Target, a bacterial riboflavin kinase: MSELLTGKVQAGFGKASHWLNLFNVAYSEKLGISVFPGSLNIALDQVFDWFDARYEAHRIWFGREEYCGERDILLLPCELVSLDHRRAFLWTPTTAARDRRDPWVVEVVSDVNLRDQFGLQDGDVVEIRVSTSGIQR

Starting design, a minibinder of 79 residues: GLSASNEAELAALSPEERRSFDAMYGKAVSRVLRRRRAAAAASGDPMTDAELDEIDPEDVLSDEEFQALMEEYRREQRQ

Folding the sequences together gives this model.
Amino acid sequence: MSELLTGKVQAGFGKASHWLNLFNVAYSEKLGISVFPGSLNIALDQVFDWFDARYEAHRIWFGREEYCGERDILLLPCELVSLDHRRAFLWTPTTAARDRRDPWVVEVVSDVNLRDQFGLQDGDVVEIRVSTSGIQR
Amino acid sequence: GLSASNEAELAALSPEERRSFDAMYGKAVSRVLRRRRAAAAASGDPMTDAELDEIDPEDVLSDEEFQALMEEYRREQRQ
Repeated sequence: MSELLTGKVQAGFGKASHWLNLFNVAYSEKLGISVFPGSLNIALDQVFDWFDARYEAHRIWFGREEYCGERDILLLPCELVSLDHRRAFLWTPTTAARDRRDPWVVEVVSDVNLRDQFGLQDGDVVEIRVSTSGIQR
Repeated sequence: GLSASNEAELAALSPEERRSFDAMYGKAVSRVLRRRRAAAAASGDPMTDAELDEIDPEDVLSDEEFQALMEEYRREQRQ
């Protein structure tokens, strides 16, 4: 099951980019891809709640002690439908998700420089499919 | 940011060497940040998550600390 999100490319690299460079081996092992050390900011057309019950089984918790870092990270697997169905992950510090900081903006991590690979410009529309599970009765 | 000298040392590493060095570099950065966070908390002005989110890892180590780390990396390579 999945949910379709729509948003627009936002200016600049995301906050994750420098840390993805330094902890690249740990991120790549955790996510099962060769992580590109950069993230893409997408301004969604709706509020995104990282703790929606539909995402629970799909949340990836990456604690600071797992990679000897400073922040606990939360990720969600996704597919960039409008970008050739590229496998990707949504990324946030867990505290930012709990505090609902910038709930319309998500950062996207992939195995390529998405801007260069797909010729993205600020304001370009991106469709993101996030894995979900139904609530059983 | 890194000095031009330190940037040149990074550029001289092969991709495999760079991955190995970056593992040491990330741990060193985290250690310095933990000390800063502990010191800030002890002085009654703990660092916020927003402040941590804005830190550029290239600004954390001094040039001397970076050089010492590179020397440690090279020592380990000789073994």

The site combines aromatic and hydrophobic side chains on a target helix (H18, W19, L22 and F23) with a loop running from C68 to R71 and a polar patch around T95, D99 and R101. The binder meets it with helix 2, helix 3 and the loop that follows. All the structures and binding effects described here are predictions, and nothing has been measured. Mutations are always in the binder, and each design is built on the best one so far, called the working design, and compared with it.

Problem: What happens when D22A trims an acidic side chain on helix 2 to a methyl group?

Solution: The mutation is predicted to be harmful. Binder D22 only grazes target N21 and L22, yet with alanine the binder cannot be placed reliably. Such light contacts do not explain the loss, though a polar group may be useful here.

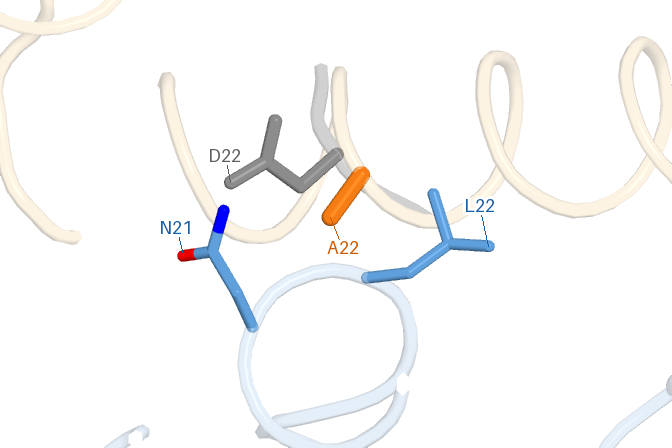
D22A beside target N21 and L22, with the old side chain in gray, the new one in orange and target residues in blue. In every panel, a dashed line is a polar contact in that particular model; the text goes by what most predictions agree on, which may be fewer bonds.

Problem: How does the binder fare with R34Y, an aromatic ring in place of a positive charge on helix 2?

Solution: This design scores below the working design. Binder R34 forms a salt bridge with target E70, which neutral tyrosine cannot do. The variant has no dependable binding pose, so the lost charge pair is only a likely explanation.

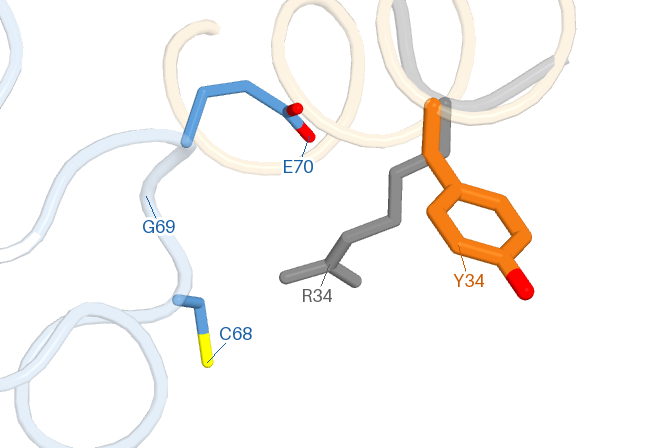
R34Y laid onto the earlier design's pose, with target C68, G69 and E70.

Problem: S30Q keeps a polar side chain on helix 2 but lengthens it. What follows?

Solution: The modelled interaction gets weaker. Binder S30 hydrogen-bonds to the backbone of target C68, placing the helix close to that loop. Glutamine may be too long for the gap, although its own contacts are uncertain.

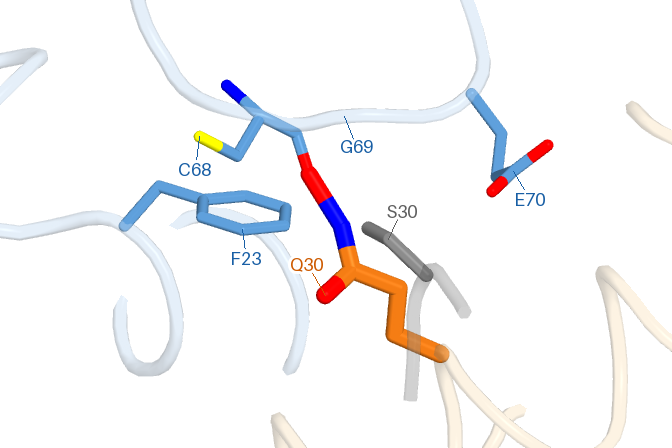
S30Q with target F23, C68, G69 and E70.

Problem: What does A50Y do by putting a large ring on helix 3?

Solution: It is predicted to be harmless but no real help, and the working design stays as it is. Binder A50 has only a glancing contact with target R101. The variant cannot be positioned with confidence, leaving it unclear whether tyrosine reaches the target.

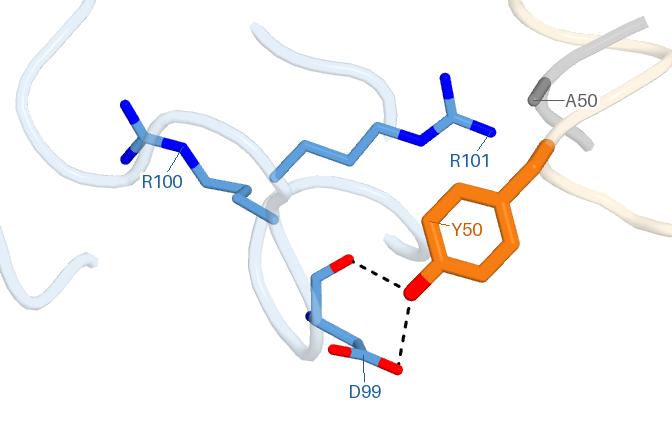
A50Y near target D99, R100 and R101.

Problem: What is the combined effect of L33Y on helix 2 and A50V on helix 3?

Solution: The pair is predicted to destabilize the complex. Binder L33 rests against target W19 and E70, while binder A50 brushes target R101, and no trustworthy arrangement emerges once both change. Tyrosine may crowd the leucine's space, and valine suits a helix less well than alanine, but neither mutation can be blamed alone.

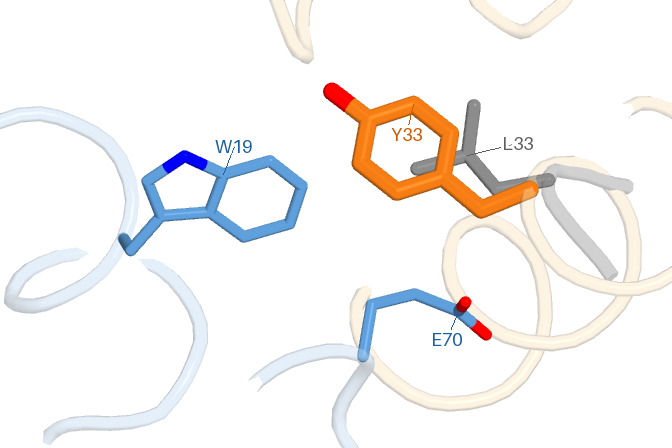
L33Y superimposed on the earlier design's pose, beside target W19 and E70.

Problem: S30T adds a methyl group to a serine on helix 2. Does it matter?

Solution: The modelled interaction gets much stronger, and this becomes the working design. Binder T30 keeps the hydrogen bond to the target C68 backbone and adds packing against C68 and G69. Elsewhere, binder R37 settles against target E70, and binder D49 gains a salt bridge with target R71. Threonine seems to fill a small gap while keeping its hydroxyl at the same reach.

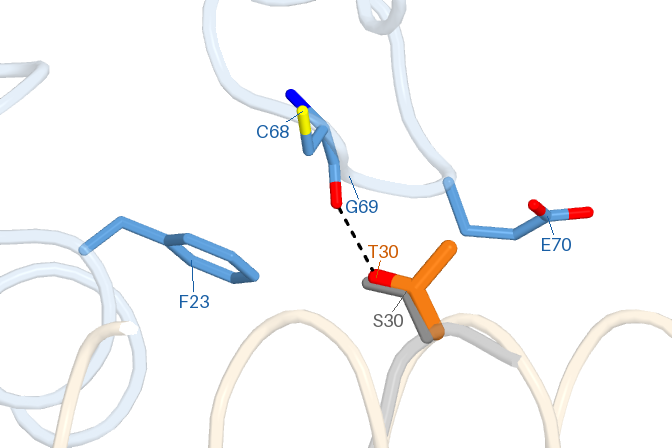
S30T alongside target F23, C68, G69 and E70.

Problem: What comes of pairing R19K on helix 2 with E58M in the loop after helix 3?

Solution: Together they are predicted to be helpful, and both are carried forward. Binder R19 lies against target V25, whereas K19 makes no lasting contact. Position 58 goes the other way: glutamate has no steady partner, but methionine leans on target H18. Binder D22 also gains packing with target L22, while binder D49 loses its packing with target R71. Flexible, nonpolar methionine plausibly suits the histidine ring, though its share of the gain is not isolated.

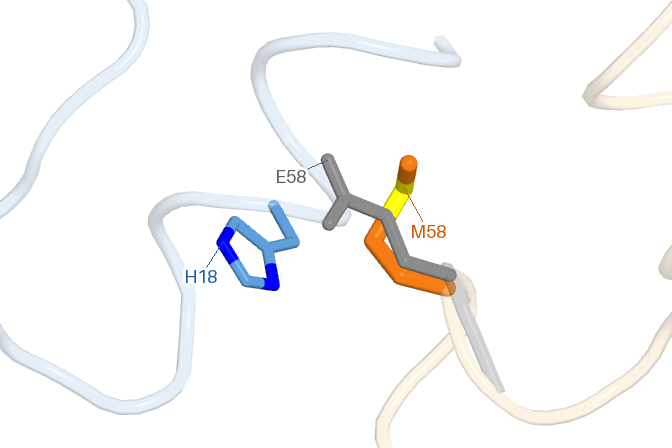
E58M next to target H18.

Problem: How does a shorter, neutral amide on helix 2, R34N, compare with arginine?

Solution: The design scores far below the working design. Binder R34 hydrogen-bonds to the backbone of target G69, lies along target E70 and pairs with its charge. N34 hardly reaches E70, and new packing between binder T30 and that glutamate does not compensate. Both length and charge appear to matter.

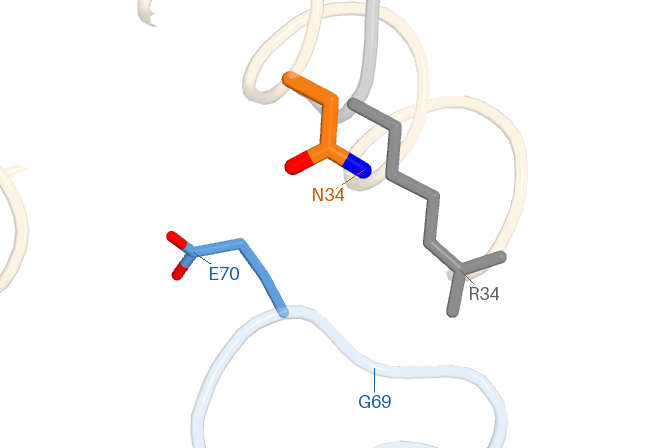
R34N with target G69 and E70.

Problem: What if P57Q replaces the proline in the loop after helix 3 with glutamine?

Solution: The mutation is predicted to be very harmful. Binder P57 nestles among target H18, W19 and L22, and the variant has no well-defined placement. Proline probably supplies both a compact nonpolar surface and a stiffened loop, neither of which glutamine offers.

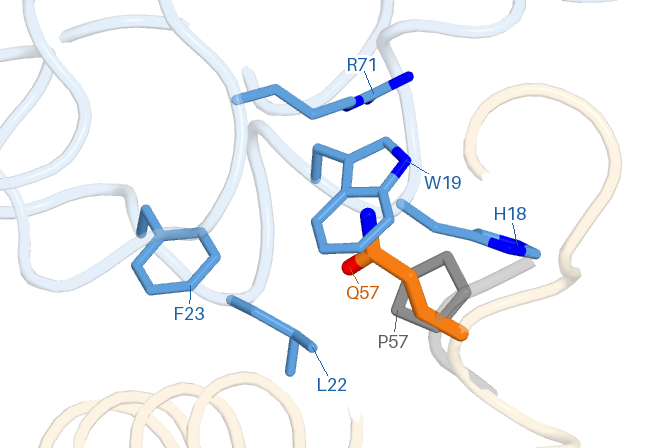
P57Q laid onto the earlier design's pose, with target H18, W19, L22, F23 and R71.

Problem: Alanine is small and favors helices. What does R34A bring?

Solution: The modelled interaction gets much weaker. A methyl group cannot reproduce arginine's salt bridge and packing with target E70, or its hydrogen bond to target G69. Where the variant sits is uncertain, but the result agrees with the tyrosine and asparagine designs.

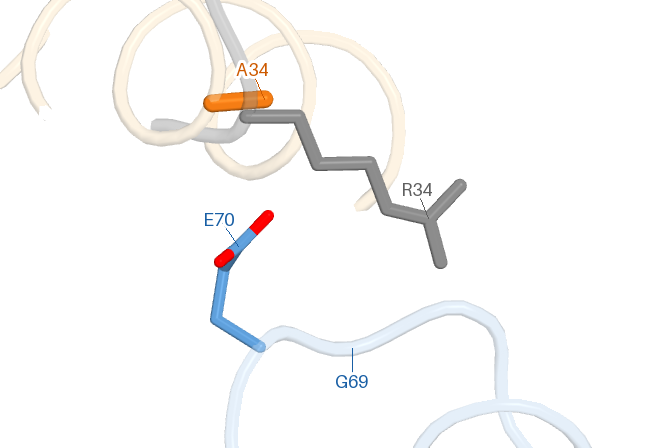
R34A beside target G69 and E70.

Problem: T30M puts a longer, hydrophobic side chain on helix 2. How does the complex respond?

Solution: The mutation is predicted to destabilize it greatly. Binder T30 fits against target C68 and G69 and hydrogen-bonds to the C68 backbone, while methionine yields no reliable pose. Taken with serine and glutamine, this suggests that the position needs a short side chain bearing a hydroxyl.

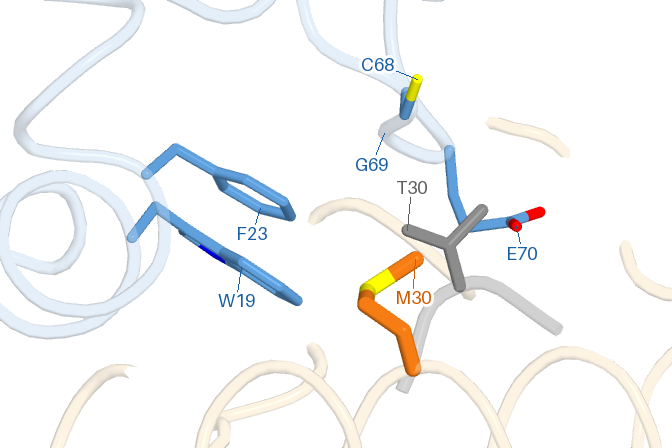
T30M among target W19, F23, C68, G69 and E70.

Problem: What is the effect of A50R, which adds a long, positive side chain to helix 3?

Solution: This design scores above the working design and replaces it. Binder A50 by now rests on target R101, and R50 keeps that packing despite bringing like charges together. Binder R37 also comes close to target R71, another positive pair. Arginines can stack their flat ends, which might contribute, but the contacts do not clearly explain the gain.

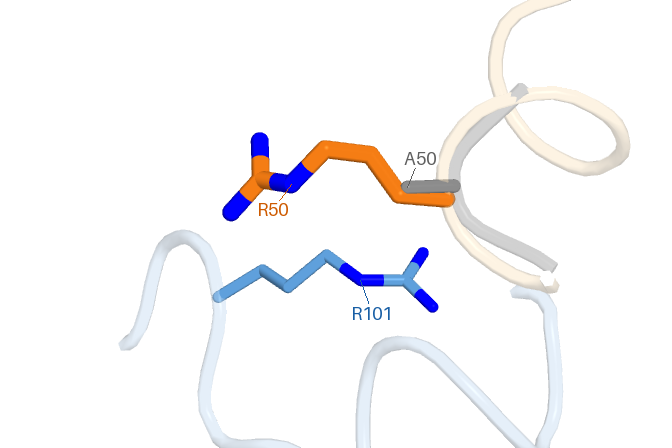
A50R next to target R101.

Problem: What happens when D22L exchanges an acid on helix 2 for a hydrophobic side chain of similar shape?

Solution: The modelled interaction gets weaker. Binder D22 touches target L22, and the new leucine touches target N21 as well. However, binder L33 loses its packing with target E70, and binder D53 loses its salt bridge with target R101. These losses may outweigh both the added contact and the relief of binder D49 no longer being near the like charge of target D99.

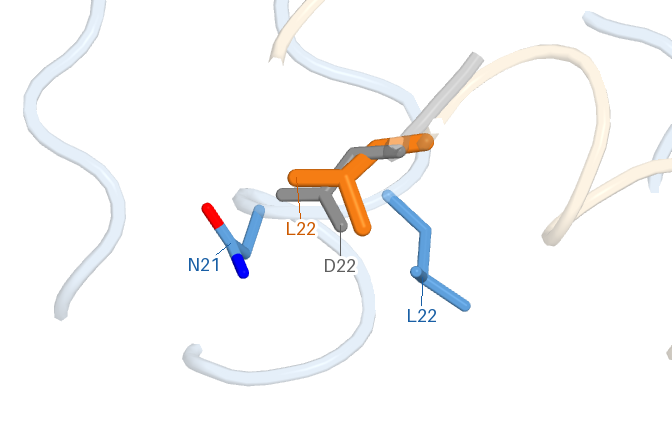
D22L with target N21 and L22.

Problem: How do G26M on helix 2 and P57L in the loop after helix 3 act together?

Solution: They are predicted to be very harmful, and the binder takes a different pose. Binder G26 skims target L22 and F23, whereas M26 lies against target F13 and S17. Binder L57 contacts target K15 and H18, giving up proline's hold on W19 and L22. Added bulk at either position could be what displaces the binder.

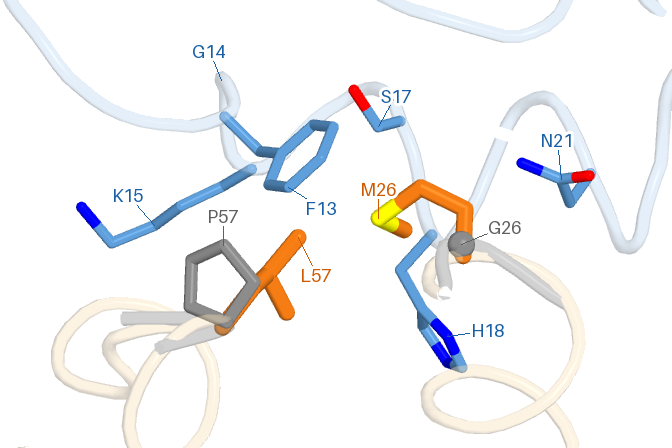
P57L and G26M, with the old binder laid onto the new pose, near target F13, K15, S17 and H18.

Problem: What does K27I achieve by swapping a lysine on helix 2 for a branched hydrocarbon?

Solution: The design scores below the working design. Binder K27 lies against target C68 in the starting design but has no stable contact by this stage, and I27 only brushes that cysteine. The contacts say little about why; an exposed position may simply suit lysine better.

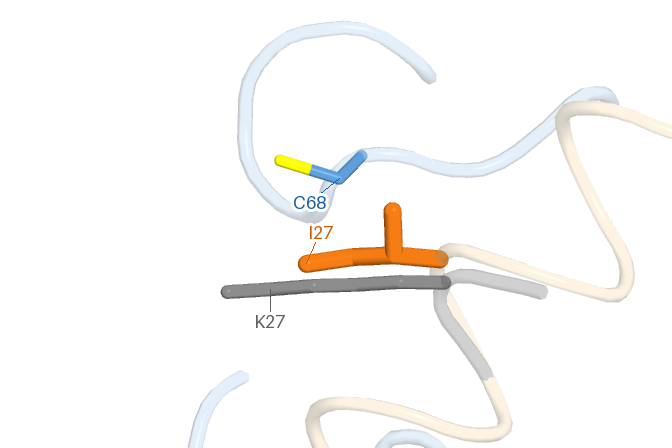
K27I near target C68.

Problem: Y25F removes a hydroxyl on helix 2, and M58I puts a branched side chain in the loop. What is the result?

Solution: The pair is predicted to destabilize the complex severely. Binder position 25 still meets target L22, and position 58 still meets target H18. Farther away, binder D49 loses its salt bridge with target R71. Yet binder R50 gains one with target D99, binder D56 gains packing with target H18, and some like charges separate. This mixed picture neither explains so large a drop nor singles out a mutation.

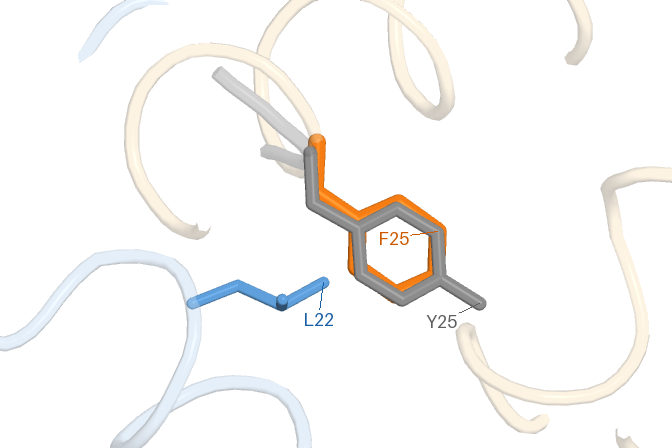
Y25F beside target L22.

Problem: What follows when G26W replaces the smallest residue with the largest on helix 2?

Solution: The modelled interaction gets far weaker. Binder G26 makes only faint contact with target L22 and F23, and with tryptophan no convincing pose is found. Glycine may be what lets the helices approach closely, a reading consistent with the design containing G26M.

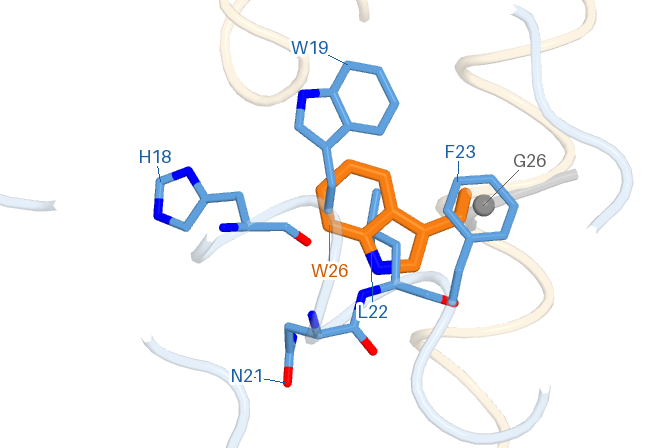
G26W overlaid on the earlier design's pose, with target H18, W19, N21, L22 and F23.

Problem: D22N turns an acid on helix 2 into an amide of the same size. What changes?

Solution: The mutation is predicted to stabilize the complex and joins the working design. Binder N22 keeps the packing against target L22 and adds hydrogen bonds to the backbone and side chain of target N21. Binder R18 gains a hydrogen bond to N21 too. An amide can both donate and accept hydrogen bonds, which probably explains its advantage over aspartate, alanine and leucine.

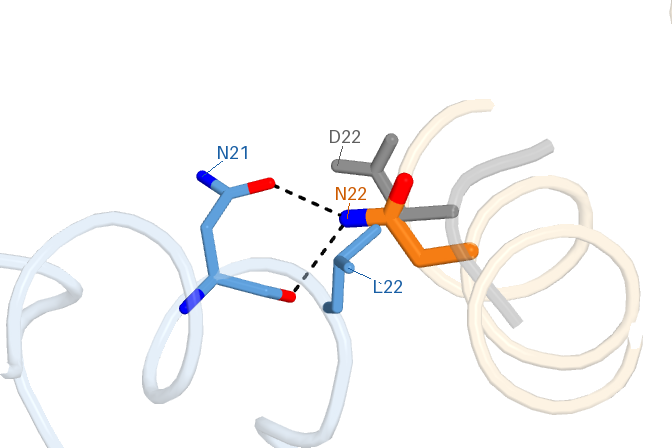
D22N alongside target N21 and L22.

Problem: How does the binder fare with G26N on helix 2 and a charge reversal, D53K, on helix 3?

Solution: This design scores far below the working design and cannot be placed with any certainty. Binder D53 forms salt bridges with target R71 and R101, presses against P93 and R101, and hydrogen-bonds to T95. Lysine would face those arginines with a like charge. Asparagine also adds bulk where binder G26 skims target L22 and F23, so either mutation may be responsible.

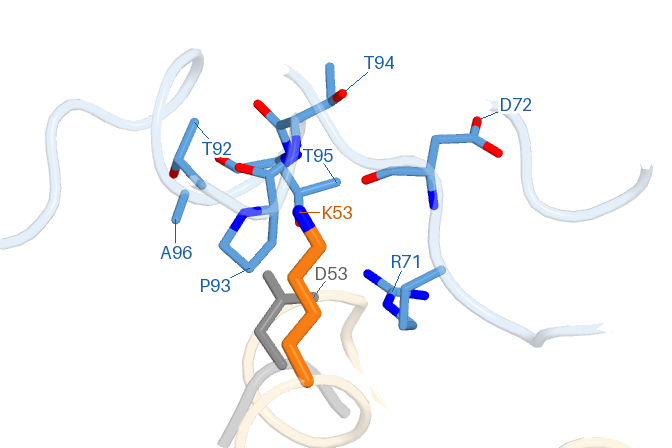
D53K laid onto the earlier design's pose, near target R71, D72, P93 and T95.

The best design overall carries R19K, D22N, S30T, A50R and E58M, and it scores far above the starting design.

Its sequence: GLSASNEAELAALSPEERKSFNAMYGKAVTRVLRRRRAAAAASGDPMTDRELDEIDPMDVLSDEEFQALMEEYRREQRQ

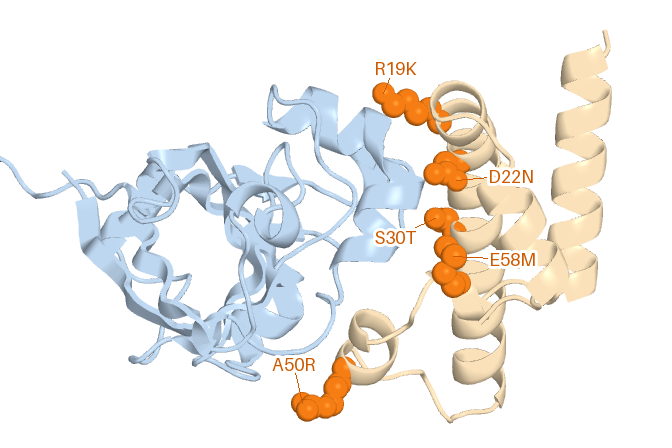
The whole final complex, with the target in pale blue, the binder in pale orange and the side chains that differ from the start as orange spheres.

Against the target loop from C68 to E70, the predictions favor threonine at binder position 30, where a short side chain combines a backbone hydrogen bond with close packing. They also favor arginine at position 34, which reaches target G69 and pairs with E70, flanked by binder L33 and R37.

Against the target helix, they favor a small amide at binder position 22 for hydrogen bonding to target N21, and proline at 57 for packing among target H18, W19 and L22. Binder Y25, V29 and M58 extend that packing, although Y25 and M58 are tested only alongside other mutations and V29 is never varied. Facing target R71 and R101, the best design keeps the acids D49 and D53, yet arginine is favored at position 50, so charge alone is an incomplete guide.

The predictions argue against long side chains at binder position 30, nonpolar ones at 22, isoleucine at 27, bulk at 26, and replacing R34 or P57. They also suggest avoiding a positive charge at 53, though that evidence comes from a paired mutation.